The target is an integration host factor-like helix-two turn-helix domain-containing protein from an Acidimicrobiales bacterium.

Target sequence: MQTSGEREAAYAHIAAVRSSWAGYKQRVIDGDLSYDEIFVIADEDPVLATMKLLPLIESIPEVGKVRSRRALEGCGIGEAVTVADVKGHDRAALRSALELGSE

Starting nanobody, numbered sequentially: DVQLQESGGGSVQAGGSLTLSCTASGLIVNDTALGWYRQAPGKERELIATILGDRLIFYKDSVQGRFIITRDNTGDNTKSTVTLQMNRLKPEDTAVYYCNTVDVDTFTFTWGQGTRVTVSS

Predicted starting complex, target first:
């Protein structure tokens, strides 16, 4: 078992990453980060690149949890994929399956 | 449960290099940060470097530019090998180095047995 100091140091690093992920999720909820922008930003920000995709797409205001999961299943994309795991052709297929308009 | 196997370490003169290796199994790659901590005699264990997934890397300031962490994941995403290349070693790098995994969702930690590194002047 690790000491209190060791746990705090490890938690601080991971907690900072999770805080950044929560920030990205909130921007999607608020309509301040679009589906297409997620992938553009992730090319330059490894924090977003390593975030799971499902929490982001289910937070898009007109989408929600059920449509998100159906869209992933219909595209053959696992629920544990990160933003970085999704290739360009899958991005387009998923966009269509989520019933997003032209962006 | 995650299982860790560590290798590498030993003694080297200041300015030298060593490579540490750690293979972790029983994990989900996208859920797990792998890394290295070290503990010098009489000091608390300190975080040296971590990598989450295949690209999100952190280094402690005192080793940045000298140490390089890399991670090789198996195709089934249940096994990883993390390597720490330690260059331009200094006597103050002398410590026991521990491979470590952290599941980012559960905050579950797994520690290796430790690998001794000695840097002589």
């Amino acid at each position: 078992m690790q000491t209190s100091g060791e746990r705090e140091a490890a938690y601080a690093h991971i907690a900072a990453v999770r805080s950044s992920w929560a920030g990205y999720k909130q921007r999607v909820i608020d309509g301040d980060l679009s589906y297409d922008e997620i992938f553009v930003i992730a090319d330059e920000d490894p924090v977003l690149a390593t975030m799971k995709l499902l929490p982001l797409i289910e937070s898009i205001p007109e989408v929600g949890k059920v449509r998100s999961r159906r869209a992933l299943e219909g595209c053959g994309i696992g629920e544990a994929v990160t933003v970085a795991d999704v290739k360009g052709h899958d991005r387009a297929a998923l966009r269509s399956a989520l019933e997003l308009g032209s962006e | 449960d995650v299982q860790l196997q560590e290798s590498g370490g030993g003694s080297v003169q200041a300015g030298g290099s060593l490579t540490l290796s750690c293979t972790a199994s029983g994990l989900i790659v996208n859920d797990t940060a792998l890394g290295w901590y070290r503990q010098a005699p009489g000091k608390e264990r300190e975080l040296i470097a971590t990598i989450l997934g295949d690209r999100l890397i952190f280094y402690k300031d005192s080793v940045q530019g000298r140490f390089i962490i890399t991670r090789d994941n198996t195709g089934d995403n249940t096994k990883s090998t993390v390597t720490l290349q330690m260059n331009r070693l200094k006597p103050e790098d002398t410590a026991v180095y521990y491979c470590n995994t952290v599941d980012v969702d559960t905050f579950t930690f797994t520690w290796g047995q430790g690998t001794r590194v000695t840097v002589s002047s």

Every structure and binding outcome described here is computed, not measured.

The first variant, D31R/F58G, ranks far worse than the starting nanobody. D31 in CDR1 forms a salt bridge with target K52, and F58 in CDR2 rests against target H13. The variant cannot be placed with confidence. Arginine would bring like charges together and glycine removes a packing ring, so either swap could be responsible.

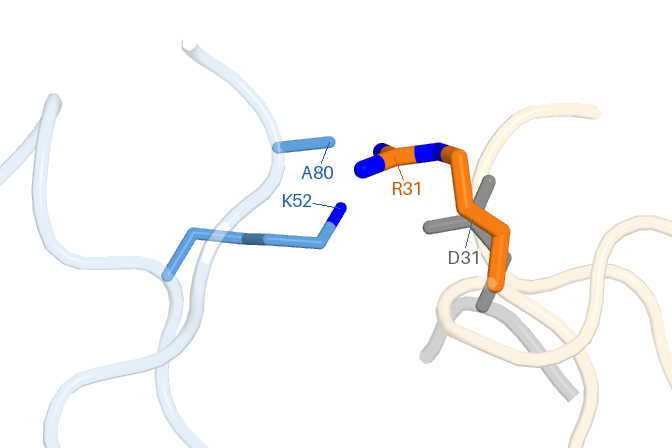
D31R overlaid on the earlier pose near target K52 and A80, with the old side chain gray, the new one orange and target residues blue. Each close-up shows one of several predicted models, with close polar atoms joined by dashes; the discussion ignores those that don't recur across predictions.

L56T is predicted to diminish binding greatly. The CDR2 leucine sits against target V17, P46 and V47, and with threonine no reliable pose emerges. A hydroxyl is probably unwelcome on this nonpolar patch, which offers little to hydrogen-bond with.

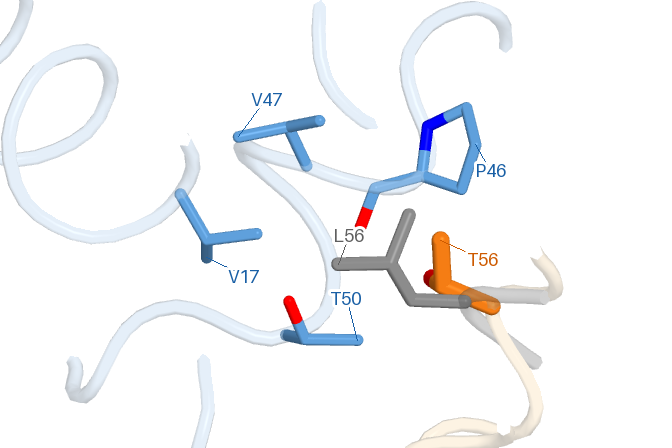
L56T overlaid on the earlier pose, with target V17, P46, V47 and T50.

With A33S, the ranking is essentially unchanged. This CDR1 alanine only grazes target I14, and serine brushes H13 and I14 just as lightly. The start remains the working design.

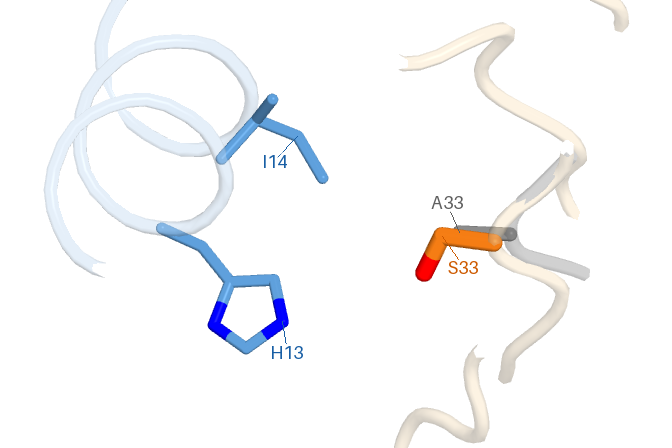
A33S beside target H13 and I14.

V104Y ranks worse. In CDR3, V104 nestles against target I14 and W21 while its backbone hydrogen-bonds to R18. The tyrosine variant's position is uncertain, perhaps because the ring is too large for a site that suits valine.

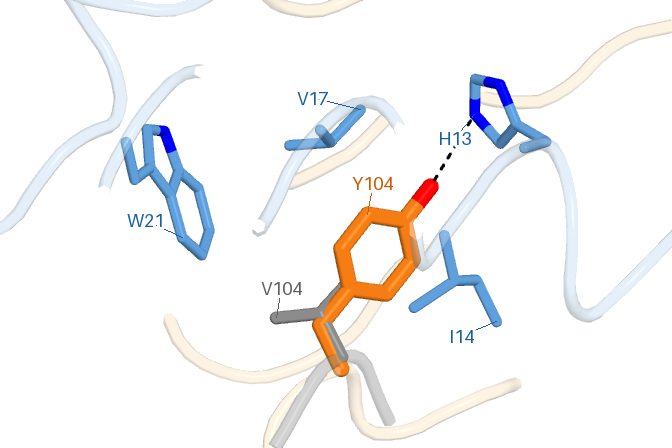
V104Y with target H13, I14, V17 and W21.

The pair T50Q/L56F ranks far worse. Binder T50, in CDR2, hydrogen-bonds to target H13, and L56 covers the nonpolar patch nearby. Both replacements are bulkier and might crowd the target helix, but with no dependable pose their effects cannot be separated.

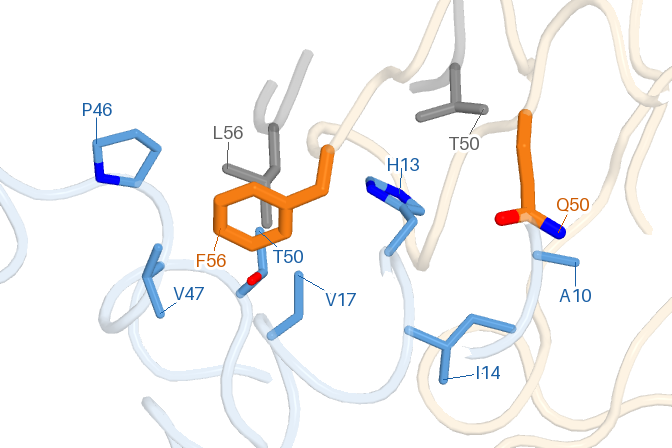
T50Q/L56F with target A10, H13, I14, V17, P46, V47 and T50.

F107A is predicted to diminish binding. The CDR3 phenylalanine lies across target Y11, I14 and R18, successive turns of one helix. A methyl group cannot span that surface, which likely explains why the variant finds no clear placement.

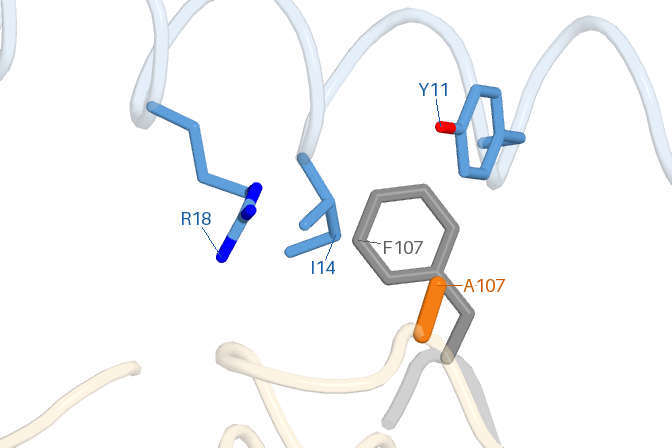
F107A with target Y11, I14 and R18.

Next comes L56S/V102I, which ranks far worse and leaves the pose unresolved. V102 in CDR3 makes only glancing contact with target I14, whereas L56 is well packed. Serine is small and polar, so the loss echoes L56T, although the isoleucine may contribute.

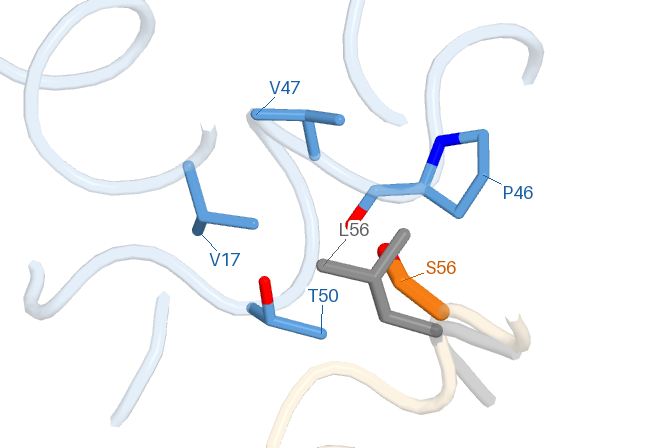
L56S overlaid on the earlier pose, with target V17, P46, V47 and T50.

F107H ranks worse, again without a trustworthy pose. Histidine keeps a ring, but a smaller and more polar one. Taken with the alanine result, this suggests that target Y11, I14 and R18 favor a broad hydrophobic partner.

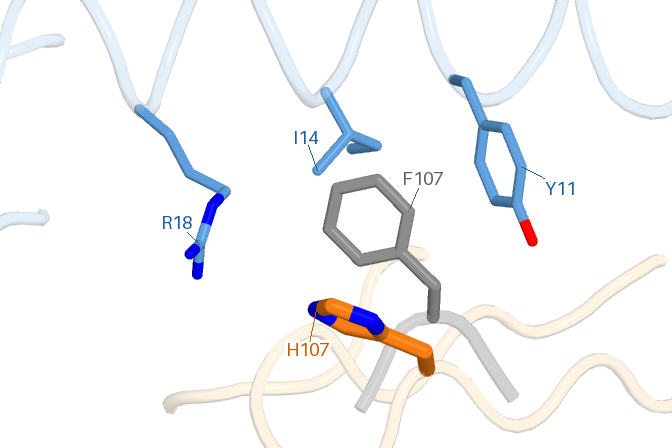
F107H overlaid on the earlier pose, with target Y11, I14 and R18.

Predicted binding diminishes with L56V/F109W. Valine shortens the side chain facing target V17, P46 and V47, while tryptophan enlarges the CDR3 ring that meets target A10 and Y11. The complex is not confidently modelled, and this variant alone cannot tell a gap at one site from crowding at the other.

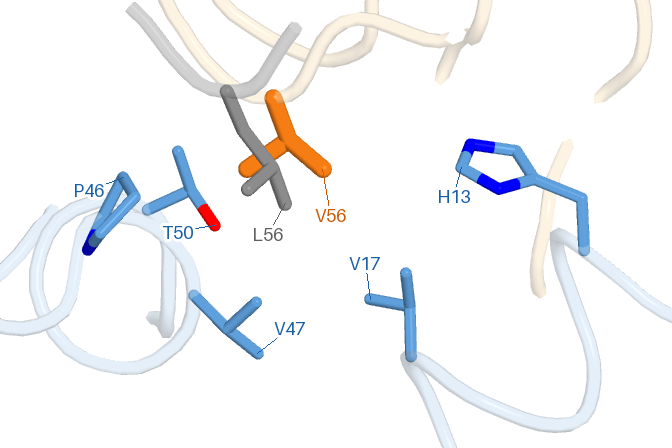
L56V with target H13, V17, P46, V47 and T50.

T50Q/R55Y ranks worse. Glutamine gives up the hydrogen bond to target H13 and leans on I14. In CDR2, tyrosine keeps the arginine's contact with target T50 and adds A84, while the backbone of binder F107 gains a hydrogen bond to target Y11. The added contacts do not translate into a better rank, and the cause is unclear.

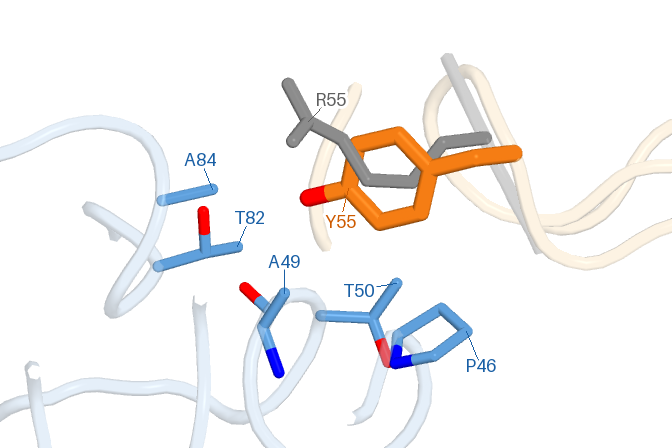
R55Y with target P46, A49, T50, T82 and A84.

V104N/F109L is predicted to diminish binding sharply, and its docking is ambiguous. Asparagine would put a polar amide against target I14 and W21, while leucine removes the ring beside target A10 and Y11. The polarity mismatch is a plausible cause, but neither swap is isolated.

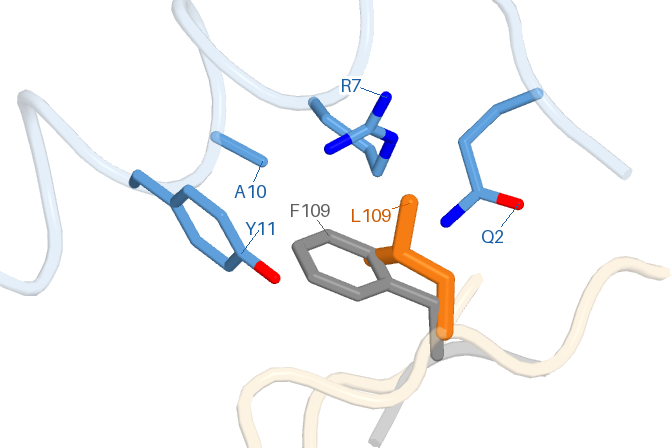
F109L overlaid on the earlier pose, with target Q2, R7, A10 and Y11.

L56V alone ranks about the same as the working design and is not kept. Valine holds on to target P46 and V47 and trades V17 for target T50, while binder T50 loses its hydrogen bond to target H13. Valine and threonine are similar in shape, so polarity is the likely problem with L56T. The result also points to the tryptophan as the liability in L56V/F109W.

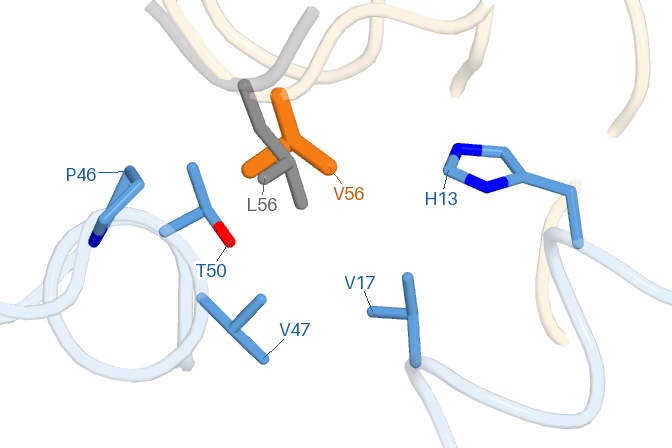
L56V alone, with target H13, V17, P46, V47 and T50.

L56F/F107E ranks far worse and yields no credible pose. Phenylalanine may overfill the patch around target P46 and V47. Glutamate could in principle pair with target R18, but it would replace the hydrophobic cover over Y11 and I14 with a charge.

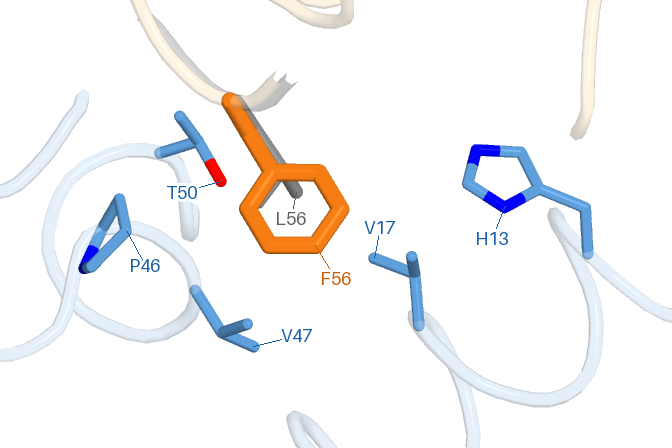
L56F overlaid on the earlier pose, with target H13, V17, P46, V47 and T50.

For N30W/F107Y, the prediction is diminished binding. N30 in CDR1 hydrogen-bonds to target D85 and the backbone of A80, and touches T82. Tryptophan is unlikely to reproduce that network, and tyrosine adds a hydroxyl to the ring over target Y11 and I14. The pose is too uncertain to show which matters more.

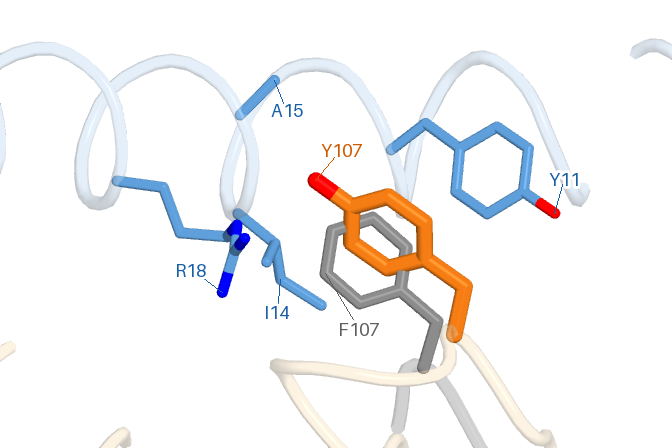
F107Y with target Y11, I14, A15 and R18.

V102L/F109M is predicted to boost binding greatly and becomes the working design. Where valine hardly reached target I14, leucine engages A10, Y11 and I14. Methionine keeps target Y11 and exchanges A10 for R7. Binder L47 now meets target A10 and binder L52 meets target T50, though the hydrogen bond from binder T50 to target H13 disappears. The swaps may cooperate, with a flexible methionine making room for the longer leucine, so the credit belongs to the pair.

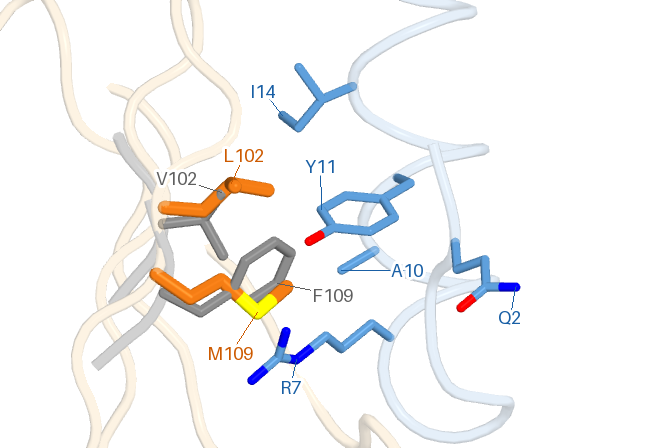
V102L/F109M with target Q2, R7, A10, Y11 and I14.

On this background, L56V ranks better and is carried forward. Leucine here contacts target V17, P46, V47 and T50, and valine keeps all but V17, so the contacts do not explain the gain. A shorter side chain may let the altered interface settle more comfortably. A swap that was neutral earlier can be worth retesting once other positions change.

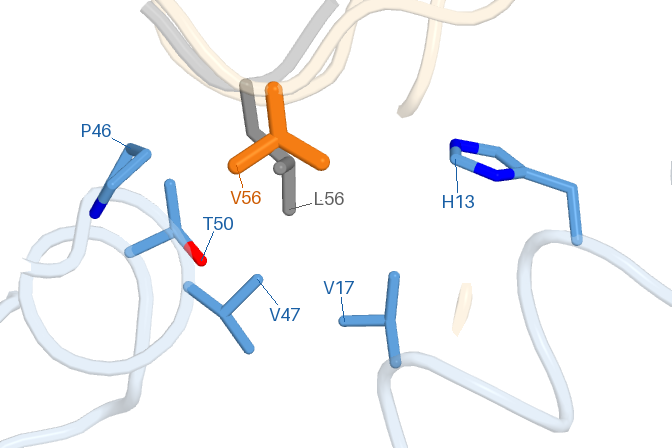
L56V in the V102L/F109M background, with target H13, V17, P46, V47 and T50.

I28N/T50L is predicted to boost binding, and both swaps join the working design. Position 28 in CDR1 has no consistent target contact with either residue. Binder T50 was only skimming target H13, whereas leucine packs against A10, H13 and I14, and binder A33 now presses on I14 too. This fuller nonpolar packing is the likelier explanation, though an indirect effect of N28 cannot be excluded.

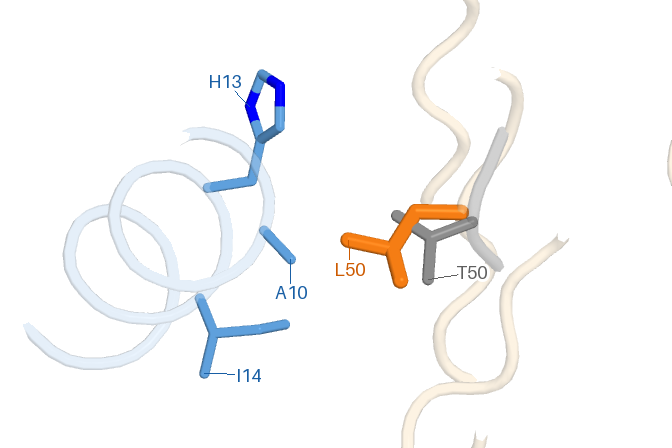
T50L with target A10, H13 and I14.

L50T/V56L, which restores two original residues, ranks far worse. Threonine is left with a faint touch on target H13, binder A33 lets go of target I14, and binder L47 loses target A9. Leucine at 56 reaches target V17 and T50 as well as P46 and V47, yet does not compensate. This supports the value of L50 and V56 together.

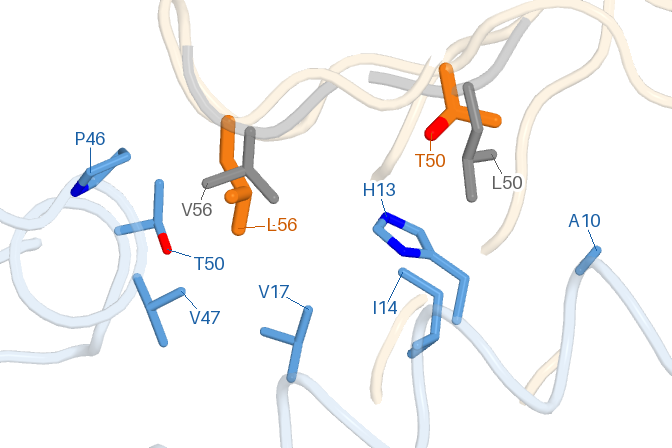
L50T/V56L with target A10, H13, I14, V17, P46, V47 and T50.

L50F/L102F is predicted to diminish binding severely, and no convincing pose is found. Both leucines bear on target A10 and I14, so two rigid rings would probably compete for the same limited space.

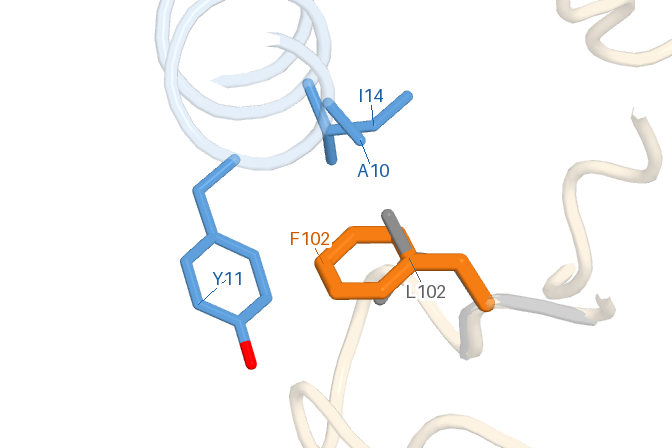
L102F overlaid on the earlier pose, with target A10, Y11 and I14.

The best design overall carries I28N/T50L/L56V/V102L/F109M. It ranks far better than the start, and its interface is predicted with confidence.

Final sequence: DVQLQESGGGSVQAGGSLTLSCTASGLNVNDTALGWYRQAPGKERELIALILGDRVIFYKDSVQGRFIITRDNTGDNTKSTVTLQMNRLKPEDTAVYYCNTLDVDTFTMTWGQGTRVTVSS

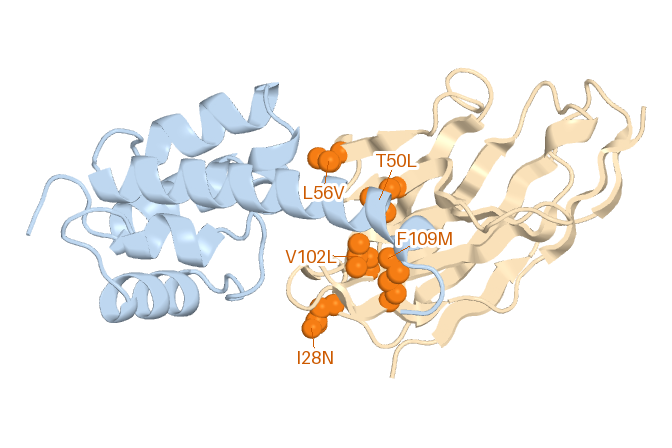
The whole final complex, with the target pale blue, the binder pale orange and the side chains that differ from the start as orange spheres.

The predictions favor a binder that covers the target's helical face from R7 to W21 with closely fitted hydrophobic side chains. Leucines at binder positions 50 and 102 converge on target A10 and I14, supported by A33 and L47, while flexible M109 meets target R7 and Y11. Binder 107 prefers phenylalanine across target Y11, I14 and R18, and compact V104 suits target I14 and W21. At binder 56, a modest aliphatic residue fits target P46 and V47, with valine preferred in the final context. Binder L52 and F58 add packing against target W21 and H13, respectively.

Polar contacts border this core: binder N30 with target A80 and D85, and salt bridges from binder D31, R45 and D105 to target K52, E6 and R18, respectively. These look worth preserving, although none was tested alone. The predictions argue against a polar residue at binder 56, a smaller or more polar one at 107, and a large ring at 104. Less certainly, because the swaps came in pairs, they also disfavor aromatics at 50, 56 and 102 and tryptophan at 109.